# Designing an antibody Fv against a Streptomyces RelE/ParE family toxin

The target is a type II toxin-antitoxin system RelE/ParE family toxin from Streptomyces.

Target sequence: MTMRIAYTPAADAELRGLTPERRKEFDRDMAVLARAPYGCGSSPVRGERDRRDATVANIAFITYLVSEAVLTVTVVKAVRLP

Starting Fv, with heavy (H:) and light (L:) chains each numbered sequentially: VH: QVQLQESGPGLVAPSQSLSITCTVSGFSLTRYIVNWVRQPPGKGLEWLGMIRSDGDTGYNSALKSRLSISKDNSKSQVFLKMNSLHTDDTARYYCARRSTRGMGYWGQGTTLTVSS VL: DIVLTQSPASLSASVGETVTITCRASGNIDGGLAWYQQKQGKSPQLLVYSAEFLADGVPSRFSGSGSGTQYSLKINSLQPEDFGSYYCQHSDDDTRTFGGGTKLEIK

Folding the sequences together gives this model.
Amino acid sequence: MTMRIAYTPAADAELRGLTPERRKEFDRDMAVLARAPYGCGSSPVRGERDRRDATVANIAFITYLVSEAVLTVTVVKAVRLP
Amino acid sequence: QVQLQESGPGLVAPSQSLSITCTVSGFSLTRYIVNWVRQPPGKGLEWLGMIRSDGDTGYNSALKSRLSISKDNSKSQVFLKMNSLHTDDTARYYCARRSTRGMGYWGQGTTLTVSS
Amino acid sequence: DIVLTQSPASLSASVGETVTITCRASGNIDGGLAWYQQKQGKSPQLLVYSAEFLADGVPSRFSGSGSGTQYSLKINSLQPEDFGSYYCQHSDDDTRTFGGGTKLEIK
Repeated sequence: MTMRIAYTPAADAELRGLTPERRKEFDRDMAVLARAPYGCGSSPVRGERDRRDATVANIAFITYLVSEAVLTVTVVKAVRLP
Repeated sequence: QVQLQESGPGLVAPSQSLSITCTVSGFSLTRYIVNWVRQPPGKGLEWLGMIRSDGDTGYNSALKSRLSISKDNSKSQVFLKMNSLHTDDTARYYCARRSTRGMGYWGQGTTLTVSS
Repeated sequence: DIVLTQSPASLSASVGETVTITCRASGNIDGGLAWYQQKQGKSPQLLVYSAEFLADGVPSRFSGSGSGTQYSLKINSLQPEDFGSYYCQHSDDDTRTFGGGTKLEIK
């Protein structure tokens, strides 16, 4: 099951700080995450199954929401890693 | 580069407590999940628990009553404590860093022997 | 909790052969499965994440596949360095579970 990926304006703003090369790698791993959004690299936030934290490709720490009803992963927070 | 290293007591008597430290370098504990995994001699891998970037923890349900994981972000250390040890707790104990790709970086592990 | 059942528990094969190891989940895990290799006396190493993607540095003779409850790791043209133990793993909110392992031995 593959979900669409959406970014809030705040997450977009942070991710614009990535170089083109690192953004390409981040996008590739986000596509992998969207295939298994509850998968091995993420964990729930405060016991909420559909609100998750993950470190993506050693590039950014993100918080995202999973909606099975509309098949969408929404990145609501991103922090670039050094 | 990214490194994890476990250190612990080596030998402990039954009914006592275990304390193992995972010292990390090359990454921040505020951005990554660290897992604890053990392996009894000649047996498979058993997940023990994890500590998330924000400090929240999760534990193997079968061991939950005896486990405690904590960390000190400023010292780059993660701590595993296990109470009421049995001989069955004899194993090699690993810490590992997790990302969306799984546990990509592991320590070398430290052996705990629980024996009289 | 999800239980992962690996088969076979052990397997003997010769260099150059192709082998397949399977991992069956007790419930749908939607591709949330990783494969780890452990050589004798060493720490585990990540091979495959999210069912089908190779970790960095893993040779292309390894491949993962599967969906739902059924997953496989295939090793084409076995090399001497491929012998060891293989574990599948899944995680969710409550537990993170390893399969029982498959020991791959030289014939």

Every structure and outcome here comes from a computer prediction, and no binding has been measured.

## 1. H:S99Q

H:S99Q, in CDR-H3, is predicted to diminish binding relative to the starting design. The serine rests against T55 in a target strand, whereas the glutamine mutant cannot be placed on the target with confidence. Glutamine is also polar but reaches much farther, so the site may lack room for it. The starting design remains the running best.

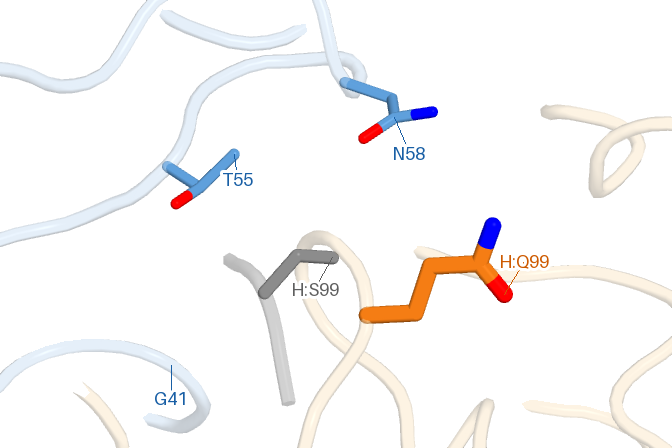
H:S99Q near target G41, T55 and N58, with the old side chain in gray, the new one in orange and target residues in blue. Throughout, dashed lines are the polar contacts of just the one model drawn; the description keeps to bonds found in a majority of the models.

## 2. H:T100A

Swapping the next CDR-H3 residue, H:T100A, gives a far poorer predicted binder. H:T100 pairs backbone to backbone with target T55, hydrogen bonds to that same backbone through its side chain, and lies against target V56. The alanine mutant has no reliable pose. Alanine lacks the hydroxyl and the branched shape, which probably hold the loop against the target strand. The threonine stays.

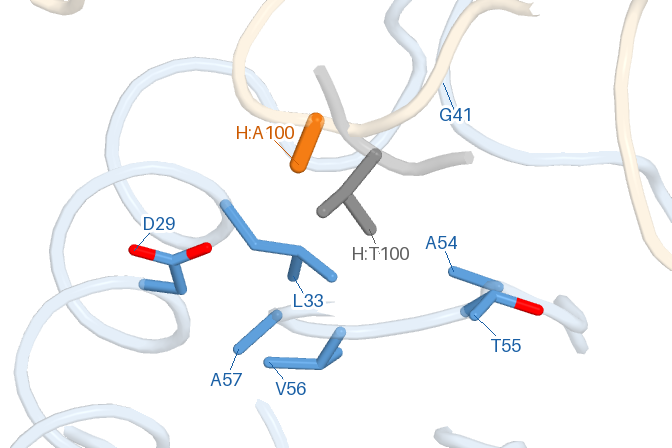
H:T100A with target D29, L33, G41 and A54 through A57.

## 3. H:R101Y and L:R96T

Together, H:R101Y in CDR-H3 and L:R96T in CDR-L3 underperform in silico. H:R101 forms salt bridges with E25 and D29 on a target helix, despite the nearby positive charge of target R28. L:R96 only grazes target S42 and S43. With both replaced, the pose becomes uncertain. Tyrosine cannot supply the charge that suits the acidic pair, making it the likelier cause, though this mutant cannot separate the swaps. Neither is kept.

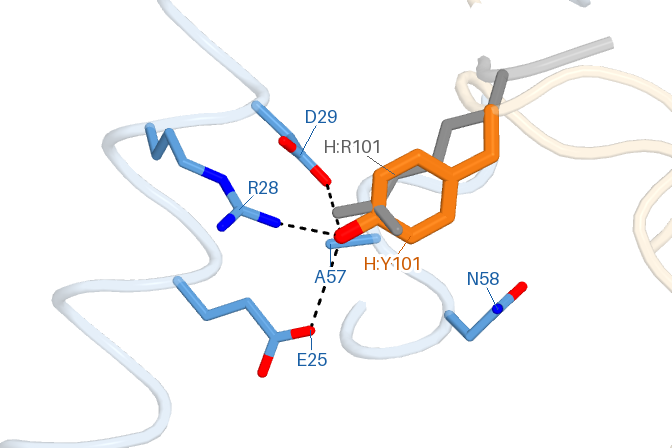
H:R101Y beside target E25, R28, D29, A57 and N58.

## 4. H:M103L and L:D94Y

The pairing of H:M103L in CDR-H3 with L:D94Y in CDR-L3 is predicted to boost binding. Neither position makes a lasting contact with the target, before or after, but the interface shifts around them. H:S99 now leans on target A57, and H:T100 gains a hydrogen bond to the A57 backbone. H:D54 no longer sits close to the like-charged target D53, while H:Y32 gives up its hydrogen bond to target N58.

The benefit seems indirect, perhaps a better seating of CDR-H3, and cannot be assigned to either swap. Both enter the running best.

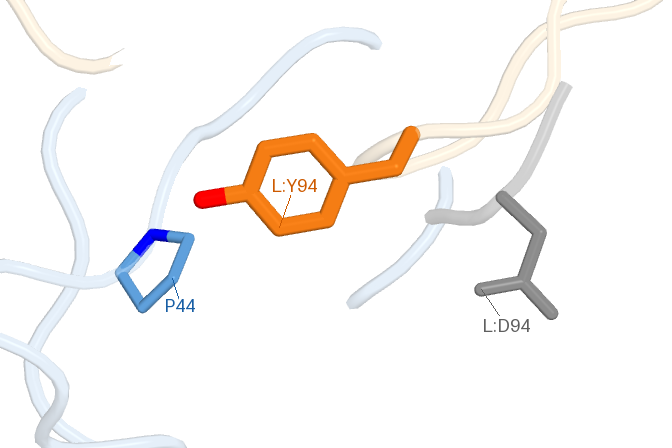
L:D94Y near target P44, with the old binder laid onto the new pose.

## 5. H:T100K

H:T100K is predicted to destabilize the complex severely. In the running best, the threonine hydrogen bonds to the backbone of target T55 and A57 and touches V56. With lysine, no dependable pose emerges. A long, charged side chain thus fares badly where the small alanine also did, suggesting that the site needs threonine's compact shape and a hydroxyl close to the main chain. The swap is dropped.

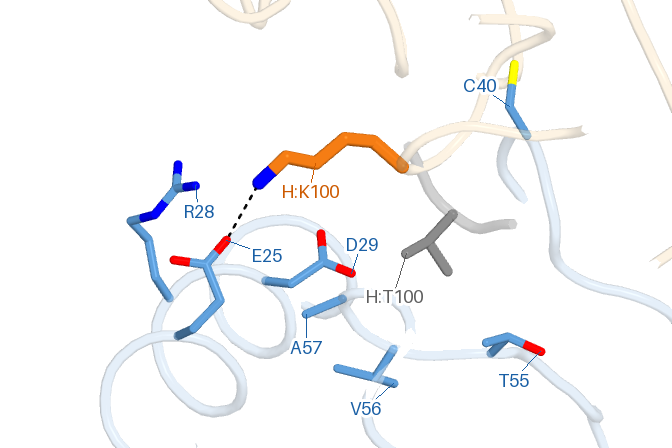
H:T100K with target E25, R28, D29, C40, T55, V56 and A57.

## 6. H:S99L

With H:S99L, the Fv underperforms in silico by a wide margin. The serine sits against target T55 and A57, and the leucine mutant has no well-defined placement. Since polar glutamine and nonpolar leucine both do worse than serine, bulk looks like the shared problem. The running best is unchanged.

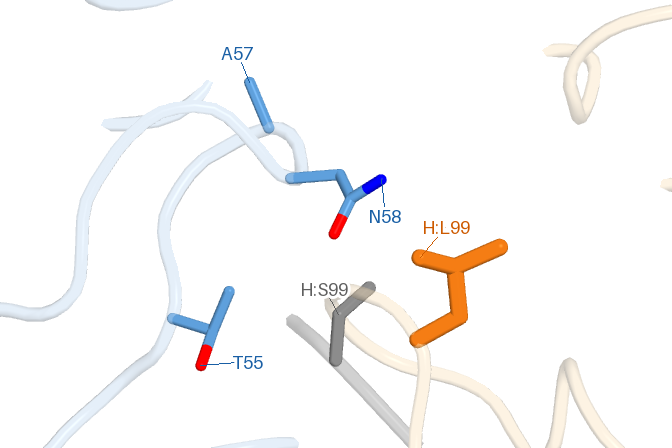
H:S99L next to target T55, A57 and N58.

## 7. H:S99T

H:S99T yields a better predicted binder. Threonine touches the same target residues as serine, T55 and A57, so no new partner accounts for the gain. It keeps the hydroxyl and adds just a methyl group, which may fill the space more snugly or steady the loop without the reach of glutamine or leucine. This mutant becomes the running best.

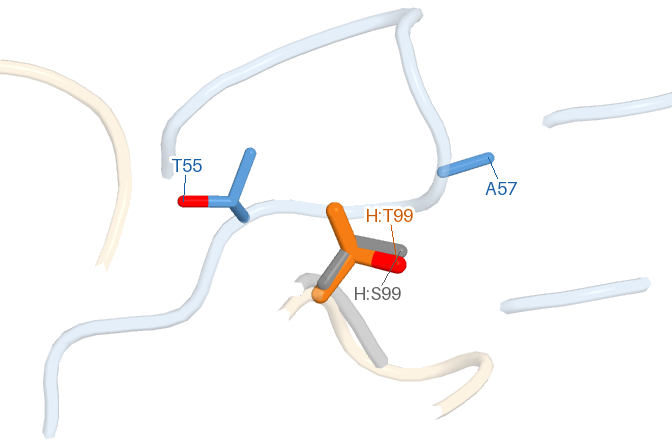
H:S99T against target T55 and A57.

## 8. H:R52K

In CDR-H2, H:R52K is predicted to stabilize the complex. The arginine lies against target S43 and hydrogen bonds to it, while the lysine keeps the packing without the hydrogen bond. These contacts do not explain the improvement, although a slimmer side chain of the same charge may be easier to accommodate. The lysine is carried forward.

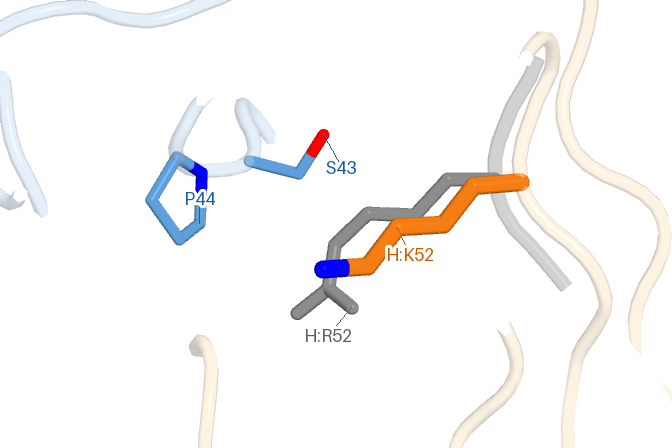
H:R52K beside target S43 and P44.

## 9. H:R101K and L:D93L

Combining H:R101K with L:D93L is predicted to diminish binding sharply. H:R101 bridges target E25 and D29 and rests on A57. In CDR-L3, L:D93 lies against target P44 and forms a salt bridge with target R52. The double mutant does not settle into a trustworthy pose. Leucine removes one charge pairing outright and lysine alters the geometry of another, so either could be responsible. Both swaps are discarded.

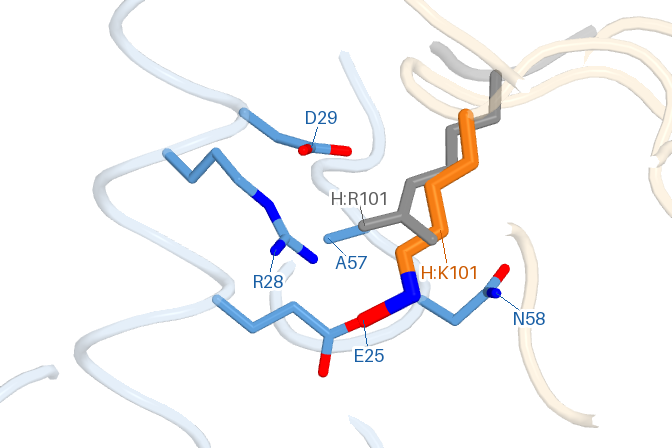
H:R101K among target E25, R28, D29, A57 and N58.

## 10. L:D92V

L:D92V, in CDR-L3, leaves predicted binding about the same. The aspartate only brushes Y38 in a target loop, and the valine makes similarly faint contact with Y38 and G39. Nearby, L:S91 gains a hydrogen bond to the target G39 backbone, while L:D93 loses its packing against target P44. These changes may offset each other, and the charge at L:92 appears to matter little. The running best keeps its aspartate.

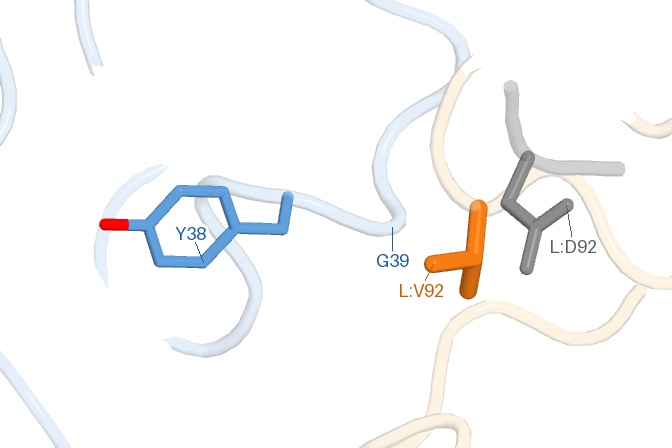
L:D92V near target Y38 and G39.

## 11. L:G32L

The CDR-L1 mutant L:G32L is a poorer predicted binder. Glycine hardly reaches target G39, whereas leucine presses against A36, G39 and C40, and H:T100 also comes to touch target C40. The added contacts do not explain the loss. Possibly the leucine crowds this target loop, or CDR-L1 relies on glycine's backbone freedom. The glycine is retained.

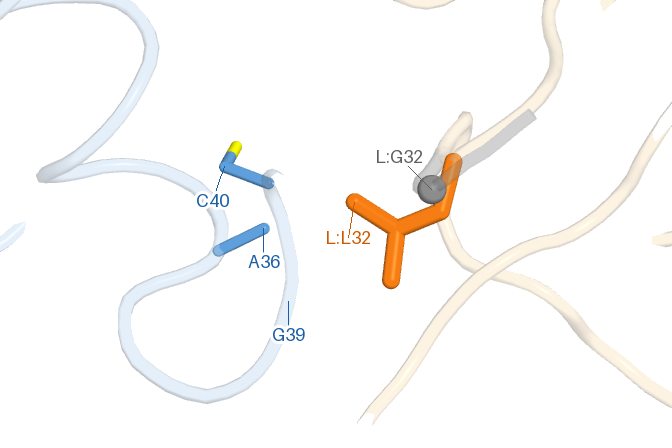
L:G32L against target A36, G39 and C40.

## 12. H:R101K

On its own, H:R101K is predicted to destabilize the complex greatly. Arginine forms salt bridges with both target E25 and D29. Lysine keeps the bridge to E25 and the contact with A57, but merely rests against D29 and comes close to the positive target R28. H:T100 also loses its side-chain hydrogen bond to the target T55 backbone. New hydrogen bonds from H:R97 to target N58 and from L:Y49 to target D29 do not make up the difference.

Arginine's broad guanidinium group can probably span the acidic pair in a way that neither lysine nor tyrosine can. This swap could by itself account for mutant 9, which leaves the effect of L:D93L unknown. The arginine stays.

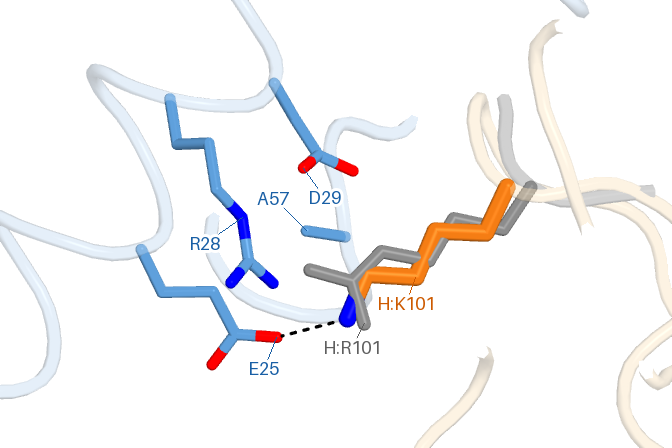
H:R101K with target E25, R28, D29 and A57.

## 13. H:I33F and H:S53A

The mutant carrying H:I33F in CDR-H1 and H:S53A in CDR-H2 outperforms the running best in silico. H:I33 only skims target G41 and S43, while the larger phenylalanine settles against target S43 and D53. At H:53, alanine keeps serine's contact with target F61. The new ring plausibly fills a gap, and a methyl group suits an aromatic neighbor, but the contribution of each swap is unresolved. Both join the running best.

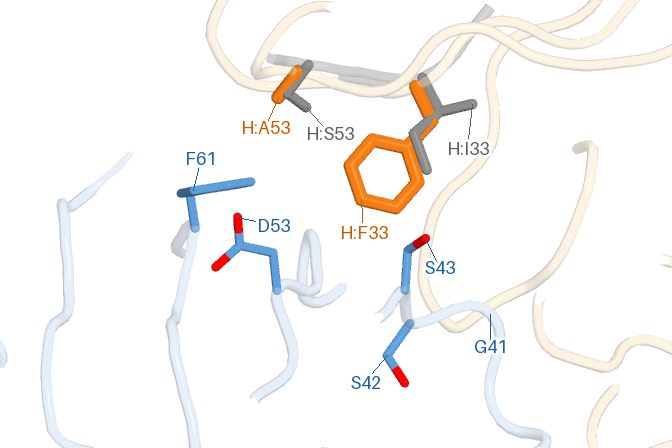
H:I33F and H:S53A with target G41, S42, S43, D53 and F61.

## 14. H:T99M

H:T99M is predicted to diminish binding heavily. Threonine fits against target T55 and A57, and methionine leaves the pose in doubt. Even a flexible, unbranched side chain seems too long here, in line with glutamine and leucine. The running best keeps H:T99.

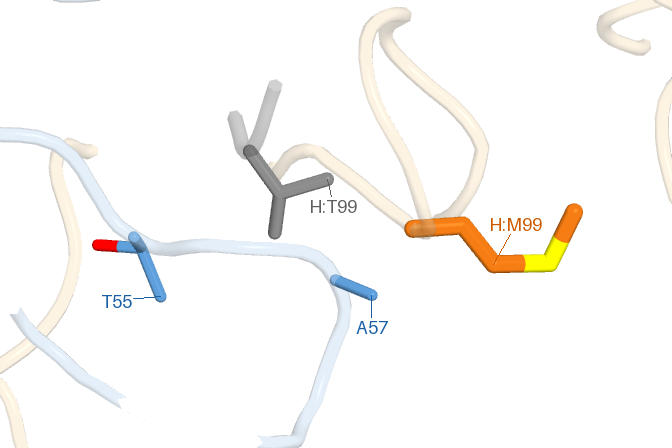
H:T99M near target T55 and A57, with the mutant laid onto the earlier design's pose.

## 15. L:Y49Q and L:F53P

L:Y49Q in the framework and L:F53P in CDR-L2 together make a much poorer predicted binder. L:Y49 lightly touches target D29 and V32, and L:F53 lies against V32 and R35 on the same helix. Without these rings, the Fv has no convincing placement. The swaps remove aromatic surface facing the helix, and proline may also distort CDR-L2, but their effects cannot be told apart. Neither is adopted.

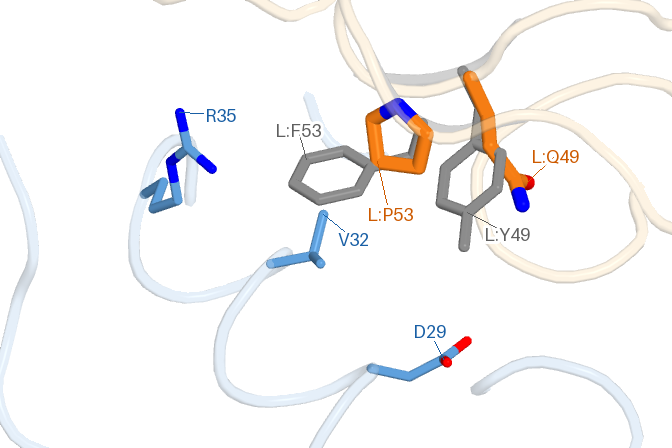
L:F53P and L:Y49Q near target D29, V32 and R35, with the mutant laid onto the earlier design's pose.

## 16. H:T99Y

The H:T99Y mutant underperforms badly in silico. Threonine's close fit with target T55 and A57 gives way to an unreliable pose. Tyrosine has a hydroxyl too, but at the far end of a large ring, which again points to limited space. Threonine remains in place.

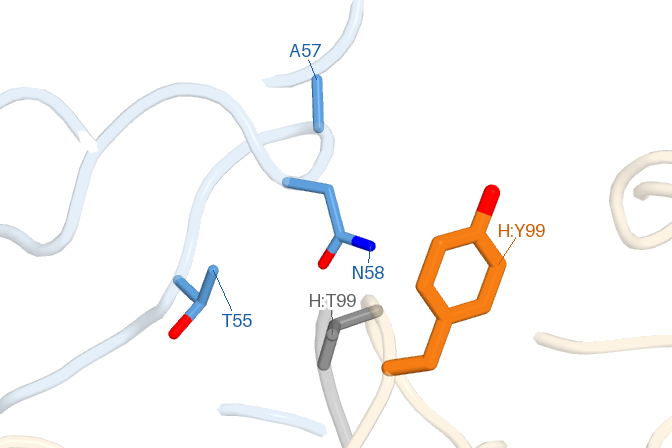
H:T99Y beside target T55, A57 and N58.

## 17. L:Y49S and L:F53P

Pairing L:Y49S with L:F53P is predicted to destabilize the complex. The faint contacts of L:Y49 with target D29 and V32 disappear, as does the packing of L:F53 on V32 and R35, and neither replacement engages the target steadily. The neighboring L:E52 also loses its salt bridge to target R35, so CDR-L2 appears to let go of the helix.

The loss is milder than in mutant 15, which differs only in having glutamine at L:49, so that position matters too. The proline's own share is not isolated. The running best stands.

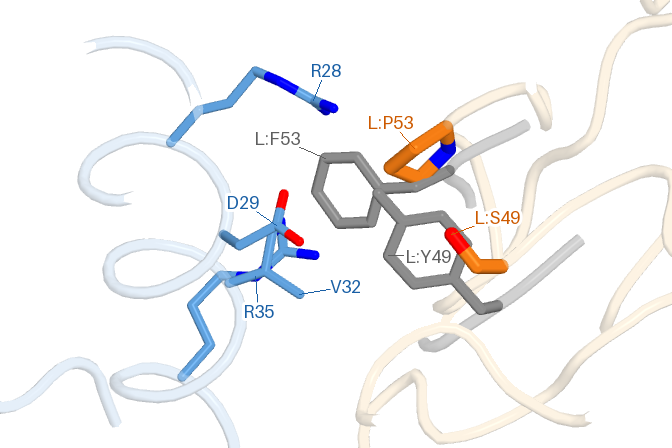
L:F53P and L:Y49S with target R28, D29, V32 and R35.

## The best design

Mutant 13 is the best overall, carrying H:I33F, H:R52K, H:S53A, H:S99T, H:M103L and L:D94Y. It is a far better predicted binder than the starting Fv, and its interface is modelled with confidence. In this model H:K52 does hydrogen bond to target S43, and H:D54 is again close to the like-charged target D53.

Final sequence: VH: QVQLQESGPGLVAPSQSLSITCTVSGFSLTRYFVNWVRQPPGKGLEWLGMIKADGDTGYNSALKSRLSISKDNSKSQVFLKMNSLHTDDTARYYCARRTTRGLGYWGQGTTLTVSS VL: DIVLTQSPASLSASVGETVTITCRASGNIDGGLAWYQQKQGKSPQLLVYSAEFLADGVPSRFSGSGSGTQYSLKINSLQPEDFGSYYCQHSDDYTRTFGGGTKLEIK

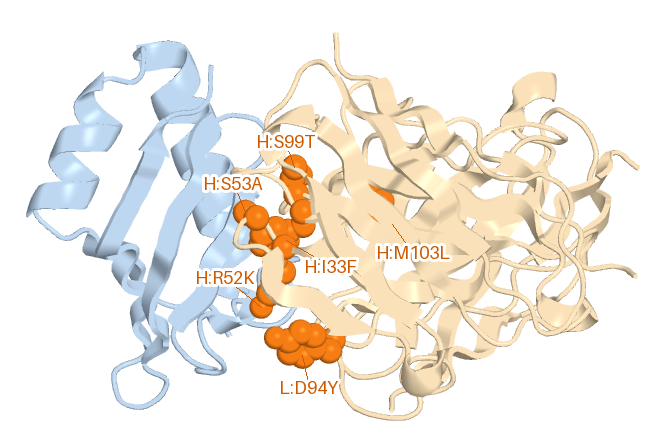
The whole final complex, with the target in pale blue, the binder in pale orange and the side chains that differ from the start as orange spheres.

## What this target wants from a binder

The predictions favor a CDR-H3 that closely follows target T55 through A57. That means a small side chain at H:99, with threonine preferred to serine, and threonine at H:100 to hydrogen bond with the target backbone. Arginine is favored at H:101, where it reaches both target E25 and D29.

Around this core, the models prefer lysine at H:52 and the combination of H:F33 and H:A53, facing target S43, D53 and F61. H:L103 and L:Y94 help as a pair without steady target contact. H:R31 and H:Y32 cover target T55 and L81, though neither was varied. On the light chain, the favored design keeps aromatic L:Y49 and L:F53 by the target helix, with acidic L:E52 and L:D93 paired to target R35 and R52, respectively. None of these light-chain residues was tested alone.

The predictions argue against long or bulky residues at H:99, alanine or lysine at H:100, leucine at L:32, and removing the L:49 and L:53 rings together. At H:101, they disfavor even lysine, which keeps the charge but not the shape.